Side-chain changes in a minibinder against a YlbF family regulator

The target, a YlbF family regulator from Anaerostipes sp. 992a: MTHRLIDSIKQSDYYRDYQECLKALKKKKDVYERFNQFRRQYYALTKDGQENFSEIEKLQQEYHALLVDTDVVEFMDAEDKVCAVMKDMYDTIAEGLEFDMDFMEG

The starting 77-residue binder: GLSPAQEAVLMKEKYTYLNKLIVPLLKELVYKEAAAKGGDEEVLEEAEEEVEEIEEFGEKMEKVFEIMAVRYTMNNH

Folding the sequences together gives this model.
Amino acid sequence: MTHRLIDSIKQSDYYRDYQECLKALKKKKDVYERFNQFRRQYYALTKDGQENFSEIEKLQQEYHALLVDTDVVEFMDAEDKVCAVMKDMYDTIAEGLEFDMDFMEG
Amino acid sequence: GLSPAQEAVLMKEKYTYLNKLIVPLLKELVYKEAAAKGGDEEVLEEAEEEVEEIEEFGEKMEKVFEIMAVRYTMNNH
Repeated sequence: MTHRLIDSIKQSDYYRDYQECLKALKKKKDVYERFNQFRRQYYALTKDGQENFSEIEKLQQEYHALLVDTDVVEFMDAEDKVCAVMKDMYDTIAEGLEFDMDFMEG
Repeated sequence: GLSPAQEAVLMKEKYTYLNKLIVPLLKELVYKEAAAKGGDEEVLEEAEEEVEEIEEFGEKMEKVFEIMAVRYTMNNH
């Protein structure tokens, strides 16, 4: 059962698109490195629910040229799709198993 | 209410918790299926490979939830 699930994900169009976009981005080694630098800094500013709005604005301005790069944009779009599908899969499993998640709601 | 960064943390916590419930259930199902097939050496070896894949999948999904949180914050900023 689980083996079939993982294989099905790997054979999906969204997973293949993600891998193709990642390969294209990695061919631009300087761009890929700067993208990882951007993501690490963005993560640090937003983890734990932090509201570092001024610092985030400055970071995005610094990396503006990177964030409009076609390979970066296409990769981020593909990444969003994979994340959305994974979220939906976990939601579906939780609903199907009727897990009690009320304590997690604010 | 909540800021996008705060919503992203709650979303990450939700899926992290779900992952900690689901991964052990998947592993249990693999072992139960192996036992139903009689549990010979080849069946047990295949089951252990599948369990390792499940564990790796669970670890990778935790990283995916971190990425999801970052993307959520960026997309809702």

The site was mostly helical. The binder's first helix lay along target Y90, D91 and the loop around F99. Its second ran from target H3, past the acidic pair E79 and D80, to Y42. All structures and effects here were computed, with modelled interfaces compared in place of measurements. Each design was judged against the parent sequence, meaning the best so far, and every replacement refers to the binder.

Design 1. L18I, N75R and H77N were predicted to be harmless, and the parent sequence stayed. I18 added target Y90 to its packing, while R75 turned a hydrogen bond with target D80 into a salt bridge. N77 traded packing on target F53 and I56 for a hydrogen bond to Y42.

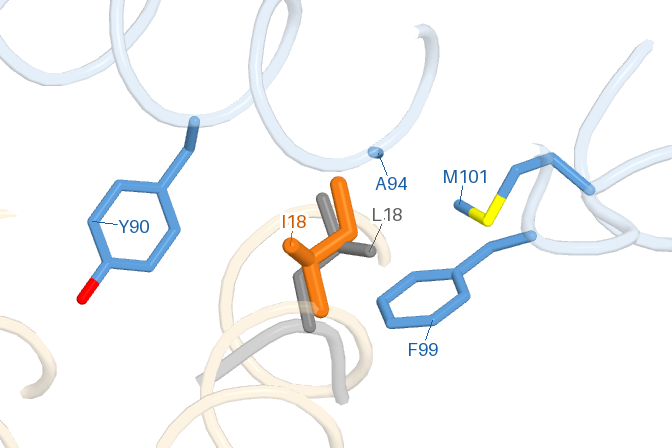
L18I, with the old side chain gray, the new one orange, and target Y90, A94, F99 and M101 blue. Each close-up shows one of several predicted models, with close polar atoms joined by dashes; only those that persist from model to model count as bonds in the text.

Design 2. E53V, R71Y and N75E left predicted binding about the same and were not kept. V53 packed against target H3 instead of hydrogen bonding. Y71 lost the salt bridge to target D80 but lay against M76, E79 and D80, hydrogen bonding to E79. That may have offset placing negative E75 beside target D80.

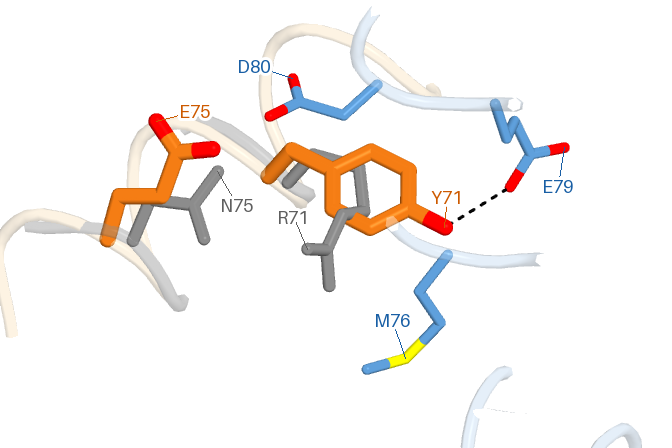
R71Y and N75E with target M76, E79 and D80.

Design 3. L26R, L29Q and R71D were predicted to impair binding severely. D71 replaced a salt bridge with a negative charge beside target E79 and D80, making repulsion a likely cause. Q29 also lost hold of target M1, while R26 still touched T2.

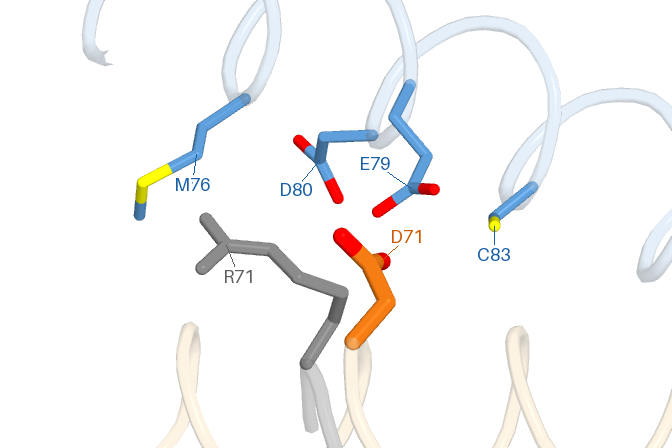
R71D with target M76, E79, D80 and C83.

Design 4. The combination of S3T, L25Y and R71E was predicted to be harmful. Again an acid at 71 faced the target's acidic pair, and N75 lost its hydrogen bond to target D80. Y25 shifted from target F99 to L97, and T3 preserved the bond to E51.

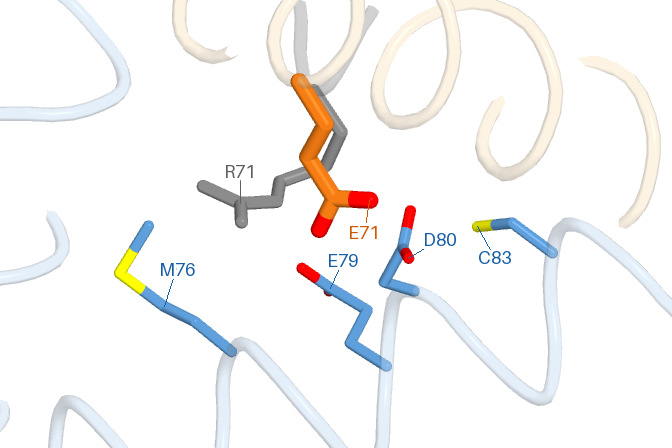
R71E with target M76, E79, D80 and C83.

Design 5. V30A, E50D and F57L were predicted to impair binding. F57 had packed against target I6, I9, M89 and Y90, whereas the smaller leucine reached only I6. The shorter D50 lost hydrogen bonds to the target backbone at T2 and H3. Either loss could have mattered; A30 only grazed the target.

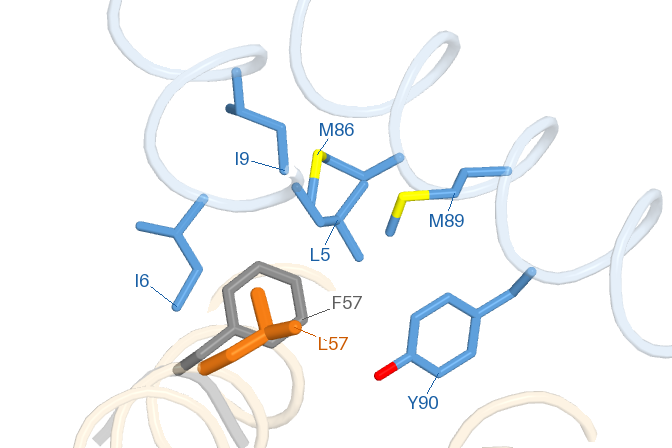
F57L with target L5, I6, I9, M86, M89 and Y90.

Design 6. A harmful effect was predicted for A5L, I67L and T73N. L5 spread across target T46 and G49 to E51, but binder Q6 and V9 lost their grip on that loop. L67 drew back from target E79, and N73 exchanged packing on Y42 and T46 for a hydrogen bond to Y42. The lost packing may have outweighed the gains.

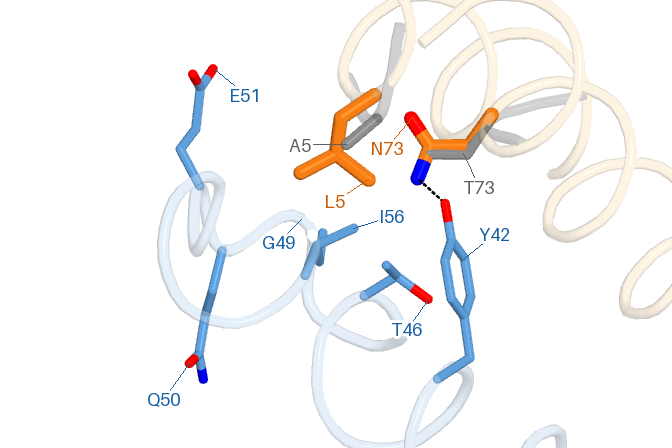
A5L and T73N with target Y42, T46, G49, Q50, E51 and I56.

Design 7. K14E, L21M and N75D were predicted to be very harmful. E14 gave up the salt bridge with target D91, and D75 put a like charge beside target D80. M21 still packed on target F99. Design 2 had tolerated similar electrostatic setbacks, so they may not be the whole explanation.

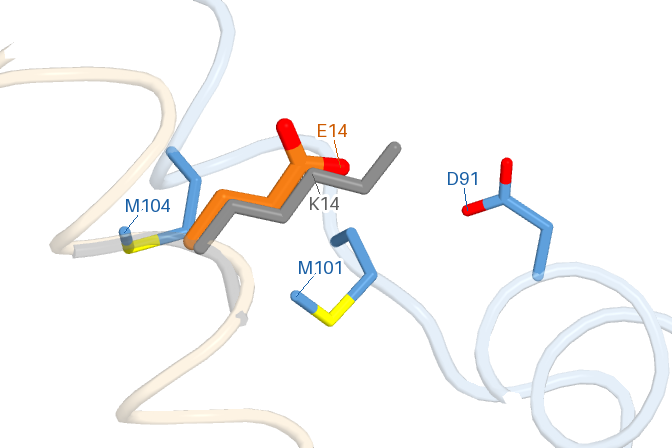
K14E with target D91, M101 and M104.

Design 8. K32E, E53V and R71H were predicted to improve binding, giving a new parent sequence. H71 lay against target M76, E79 and D80 and hydrogen bonded to E79, as tyrosine had. A polar ring seemed to suit this spot even without a salt bridge. However, V53 also changed, packing on target H3, so the credit was shared. E32 made no lasting contact.

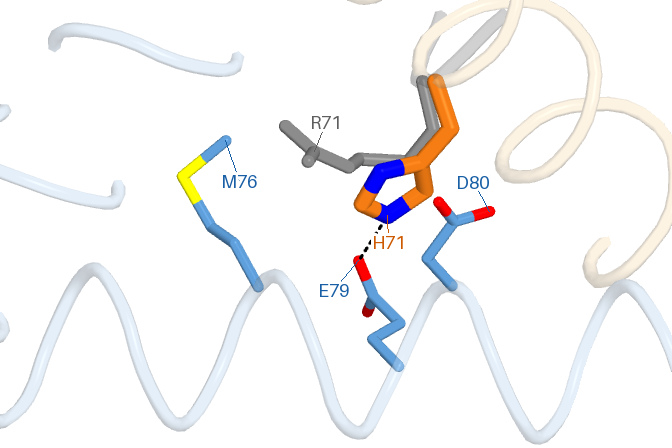
R71H with target M76, E79 and D80.

Design 9. L18I with V70F was predicted to be helpful, and both were carried forward. V70 had touched only target Y42, while the larger aromatic ring also reached F38, R39 and M76. I18 traded target F99 for Y90. Since L18I had appeared in the neutral design 1, F70 was the likelier contributor, although it was never tested alone.

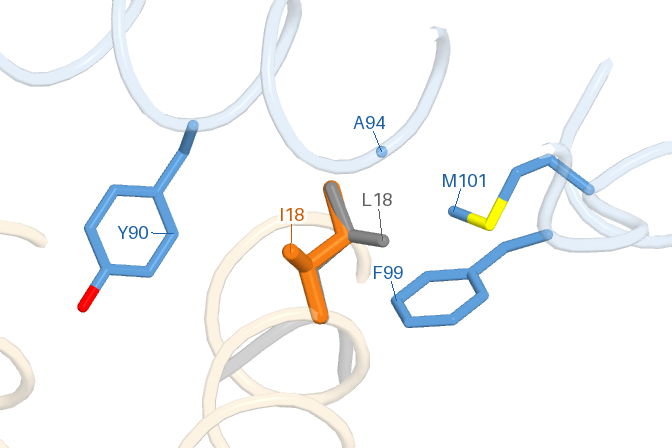
L18I with target Y90, A94, F99 and M101.

Design 10. V23T and H77Q were predicted to be harmless but were not adopted. Position 23 stayed off the interface. Q77 swapped packing on target F53 for a hydrogen bond to Y42, apparently an even exchange.

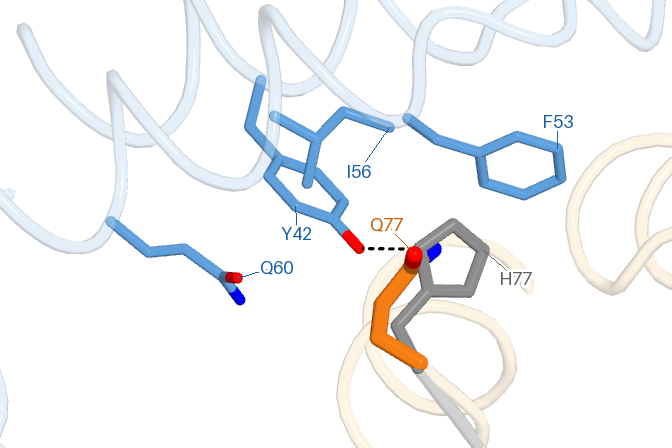
H77Q with target Y42, F53, I56 and Q60.

Design 11. Binding was predicted to weaken with I67T and N75F. T67 still touched target E79 and C83, though with less nonpolar surface. Phenylalanine could not replace the hydrogen bond from N75 to target D80 and made only glancing contact.

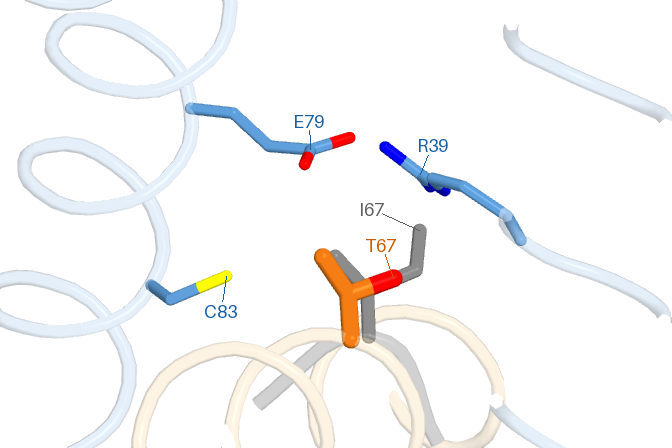
I67T with target R39, E79 and C83.

Design 12. Restoring two starting residues, through V53E and H71R, was predicted to be harmful. E53 regained its hydrogen bond to target H3, and R71 formed salt bridges with E79 and D80. Yet F70 slipped off target F38 and M76 toward Y43, suggesting that the long arginine disturbed its neighbor's packing.

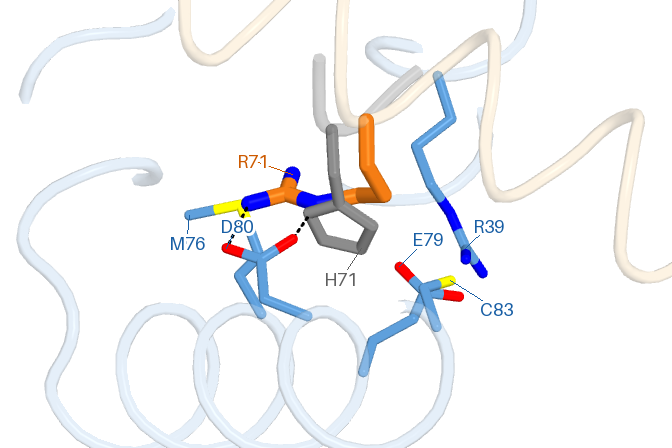
H71R with target R39, M76, E79, D80 and C83.

Design 13. A5Q, Q6H and V53F had little predicted effect and were left behind. Q5 made broader contact with the target loop and hydrogen bonded to the E51 backbone, while H6 loosened from G49. Binder F53 added target T2 and I6 to its packing. The extra contacts brought no net benefit.

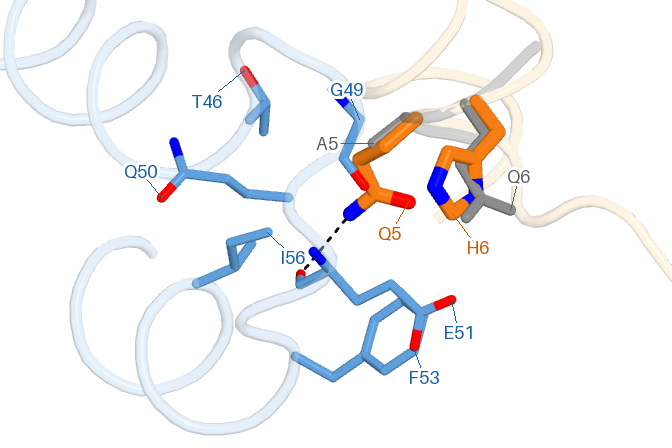
A5Q and Q6H with target T46, G49, Q50, E51, F53 and I56.

Design 14. L21M, L44E and H71R were predicted to impair binding greatly. Arginine again made its salt bridges while F70 lost target F38 and M76. M21 stayed on target F99, and position 44 lay off the interface. Contacts did not explain why the drop exceeded that of design 12.

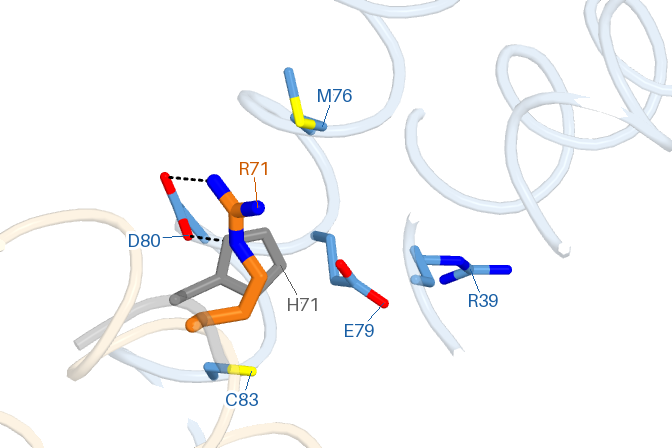
H71R with target R39, M76, E79, D80 and C83.

Design 15. E13A, L21K and H77Q were predicted to be helpful and entered the parent sequence. A13 gave up a marginal contact with target M104, and K21 kept the packing on F99. Q77 left target F53, hydrogen bonded to Y42 and this time also packed on I56. H77Q had been in the neutral design 10, so the other replacements may have helped, perhaps by making the binder less negative near an acidic target loop.

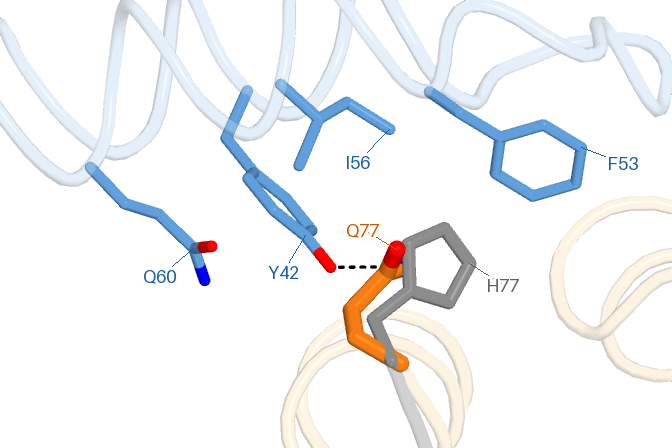
H77Q with target Y42, F53, I56 and Q60.

Design 16. For P4M, V53T and M74H, the prediction was impaired binding. H74 kept target Y42 and touched M76 but lost F38, which may prefer a nonpolar partner. Q77 also lost its hydrogen bond to target Y42. T53 added one to target H3, and M4 made no steady contact.

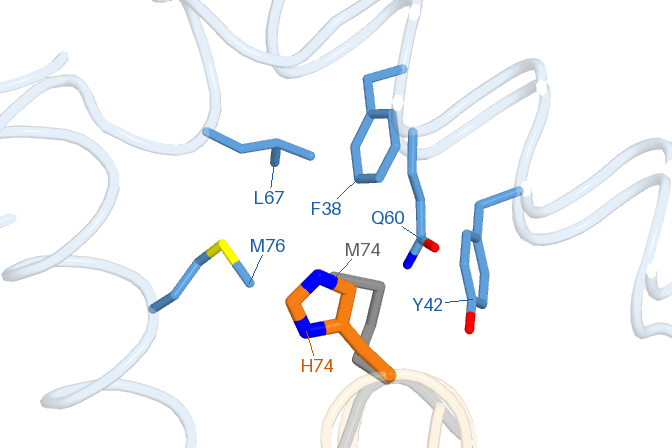
M74H with target F38, Y42, Q60, L67 and M76.

Design 17. E7Q, H71N and Q77H were predicted to be strongly harmful, so the parent sequence stood. N71 hydrogen bonded to target E79 and D80 but lacked the ring's packing, and F70 lost target F38. H77 gave up the bond to target Y42 and the packing on I56. Position 7 remained out of contact, which pointed toward the other two replacements.

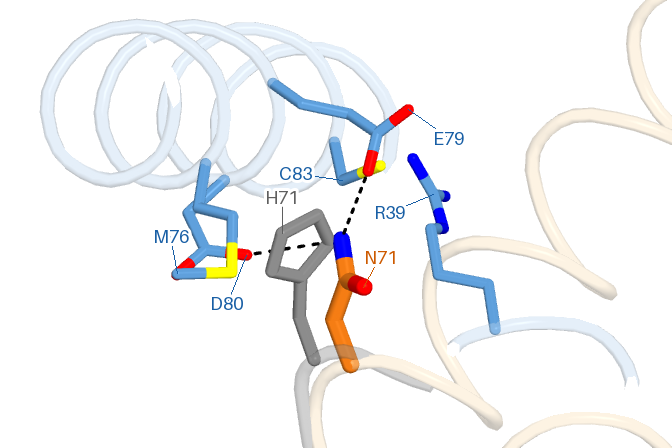
H71N with target R39, M76, E79, D80 and C83.

The best was design 15, predicted to bind far better than the start, with a confidently modelled interface. It carried E13A, L18I, L21K, K32E, E53V, V70F, H71 in place of R71, and H77Q.

Its sequence: GLSPAQEAVLMKAKYTYINKKIVPLLKELVYEEAAAKGGDEEVLEEAEEEVEVIEEFGEKMEKVFEIMAFHYTMNNQ

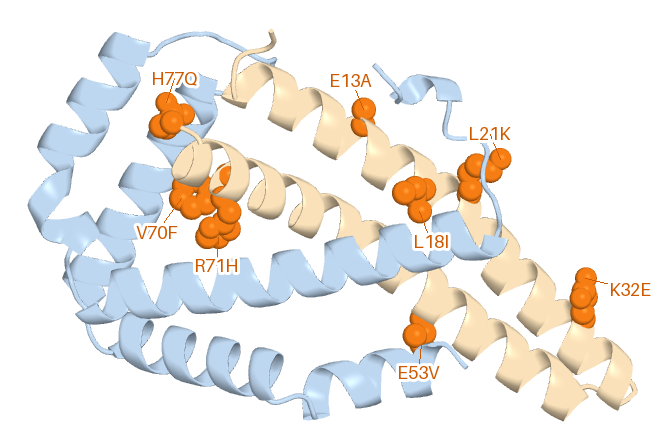
The final complex, with the target pale blue, the binder pale orange and side chains that differ from the start as orange spheres.

For this target, the predictions favored large nonpolar side chains at binder 70 and 74 against target F38 and Y42, and at 57 against I6 and Y90. Binder Y15, I18, N19, I22, M61 and F65 surrounded target Y90, though only 18 was varied. At the target's acidic pair, the favored arrangement was histidine at 71, supplying both packing and a hydrogen bond, with asparagine at 75 and isoleucine at 67. The better designs also kept K14 near target D91, E50 at the target's N-terminus and V53 on H3. The best added K21 on target F99 and Q77 at Y42.

The clearest thing to avoid was an acid at 71. Asparagine there, arginine there once F70 was present, a smaller residue at 57, an acid at 14 and methionine at 21 also appeared only in designs predicted to be worse. Because replacements always came in groups, these preferences remain inferences. Additional salt bridges or contacts did not reliably improve predicted binding, particularly when neighboring packing was lost.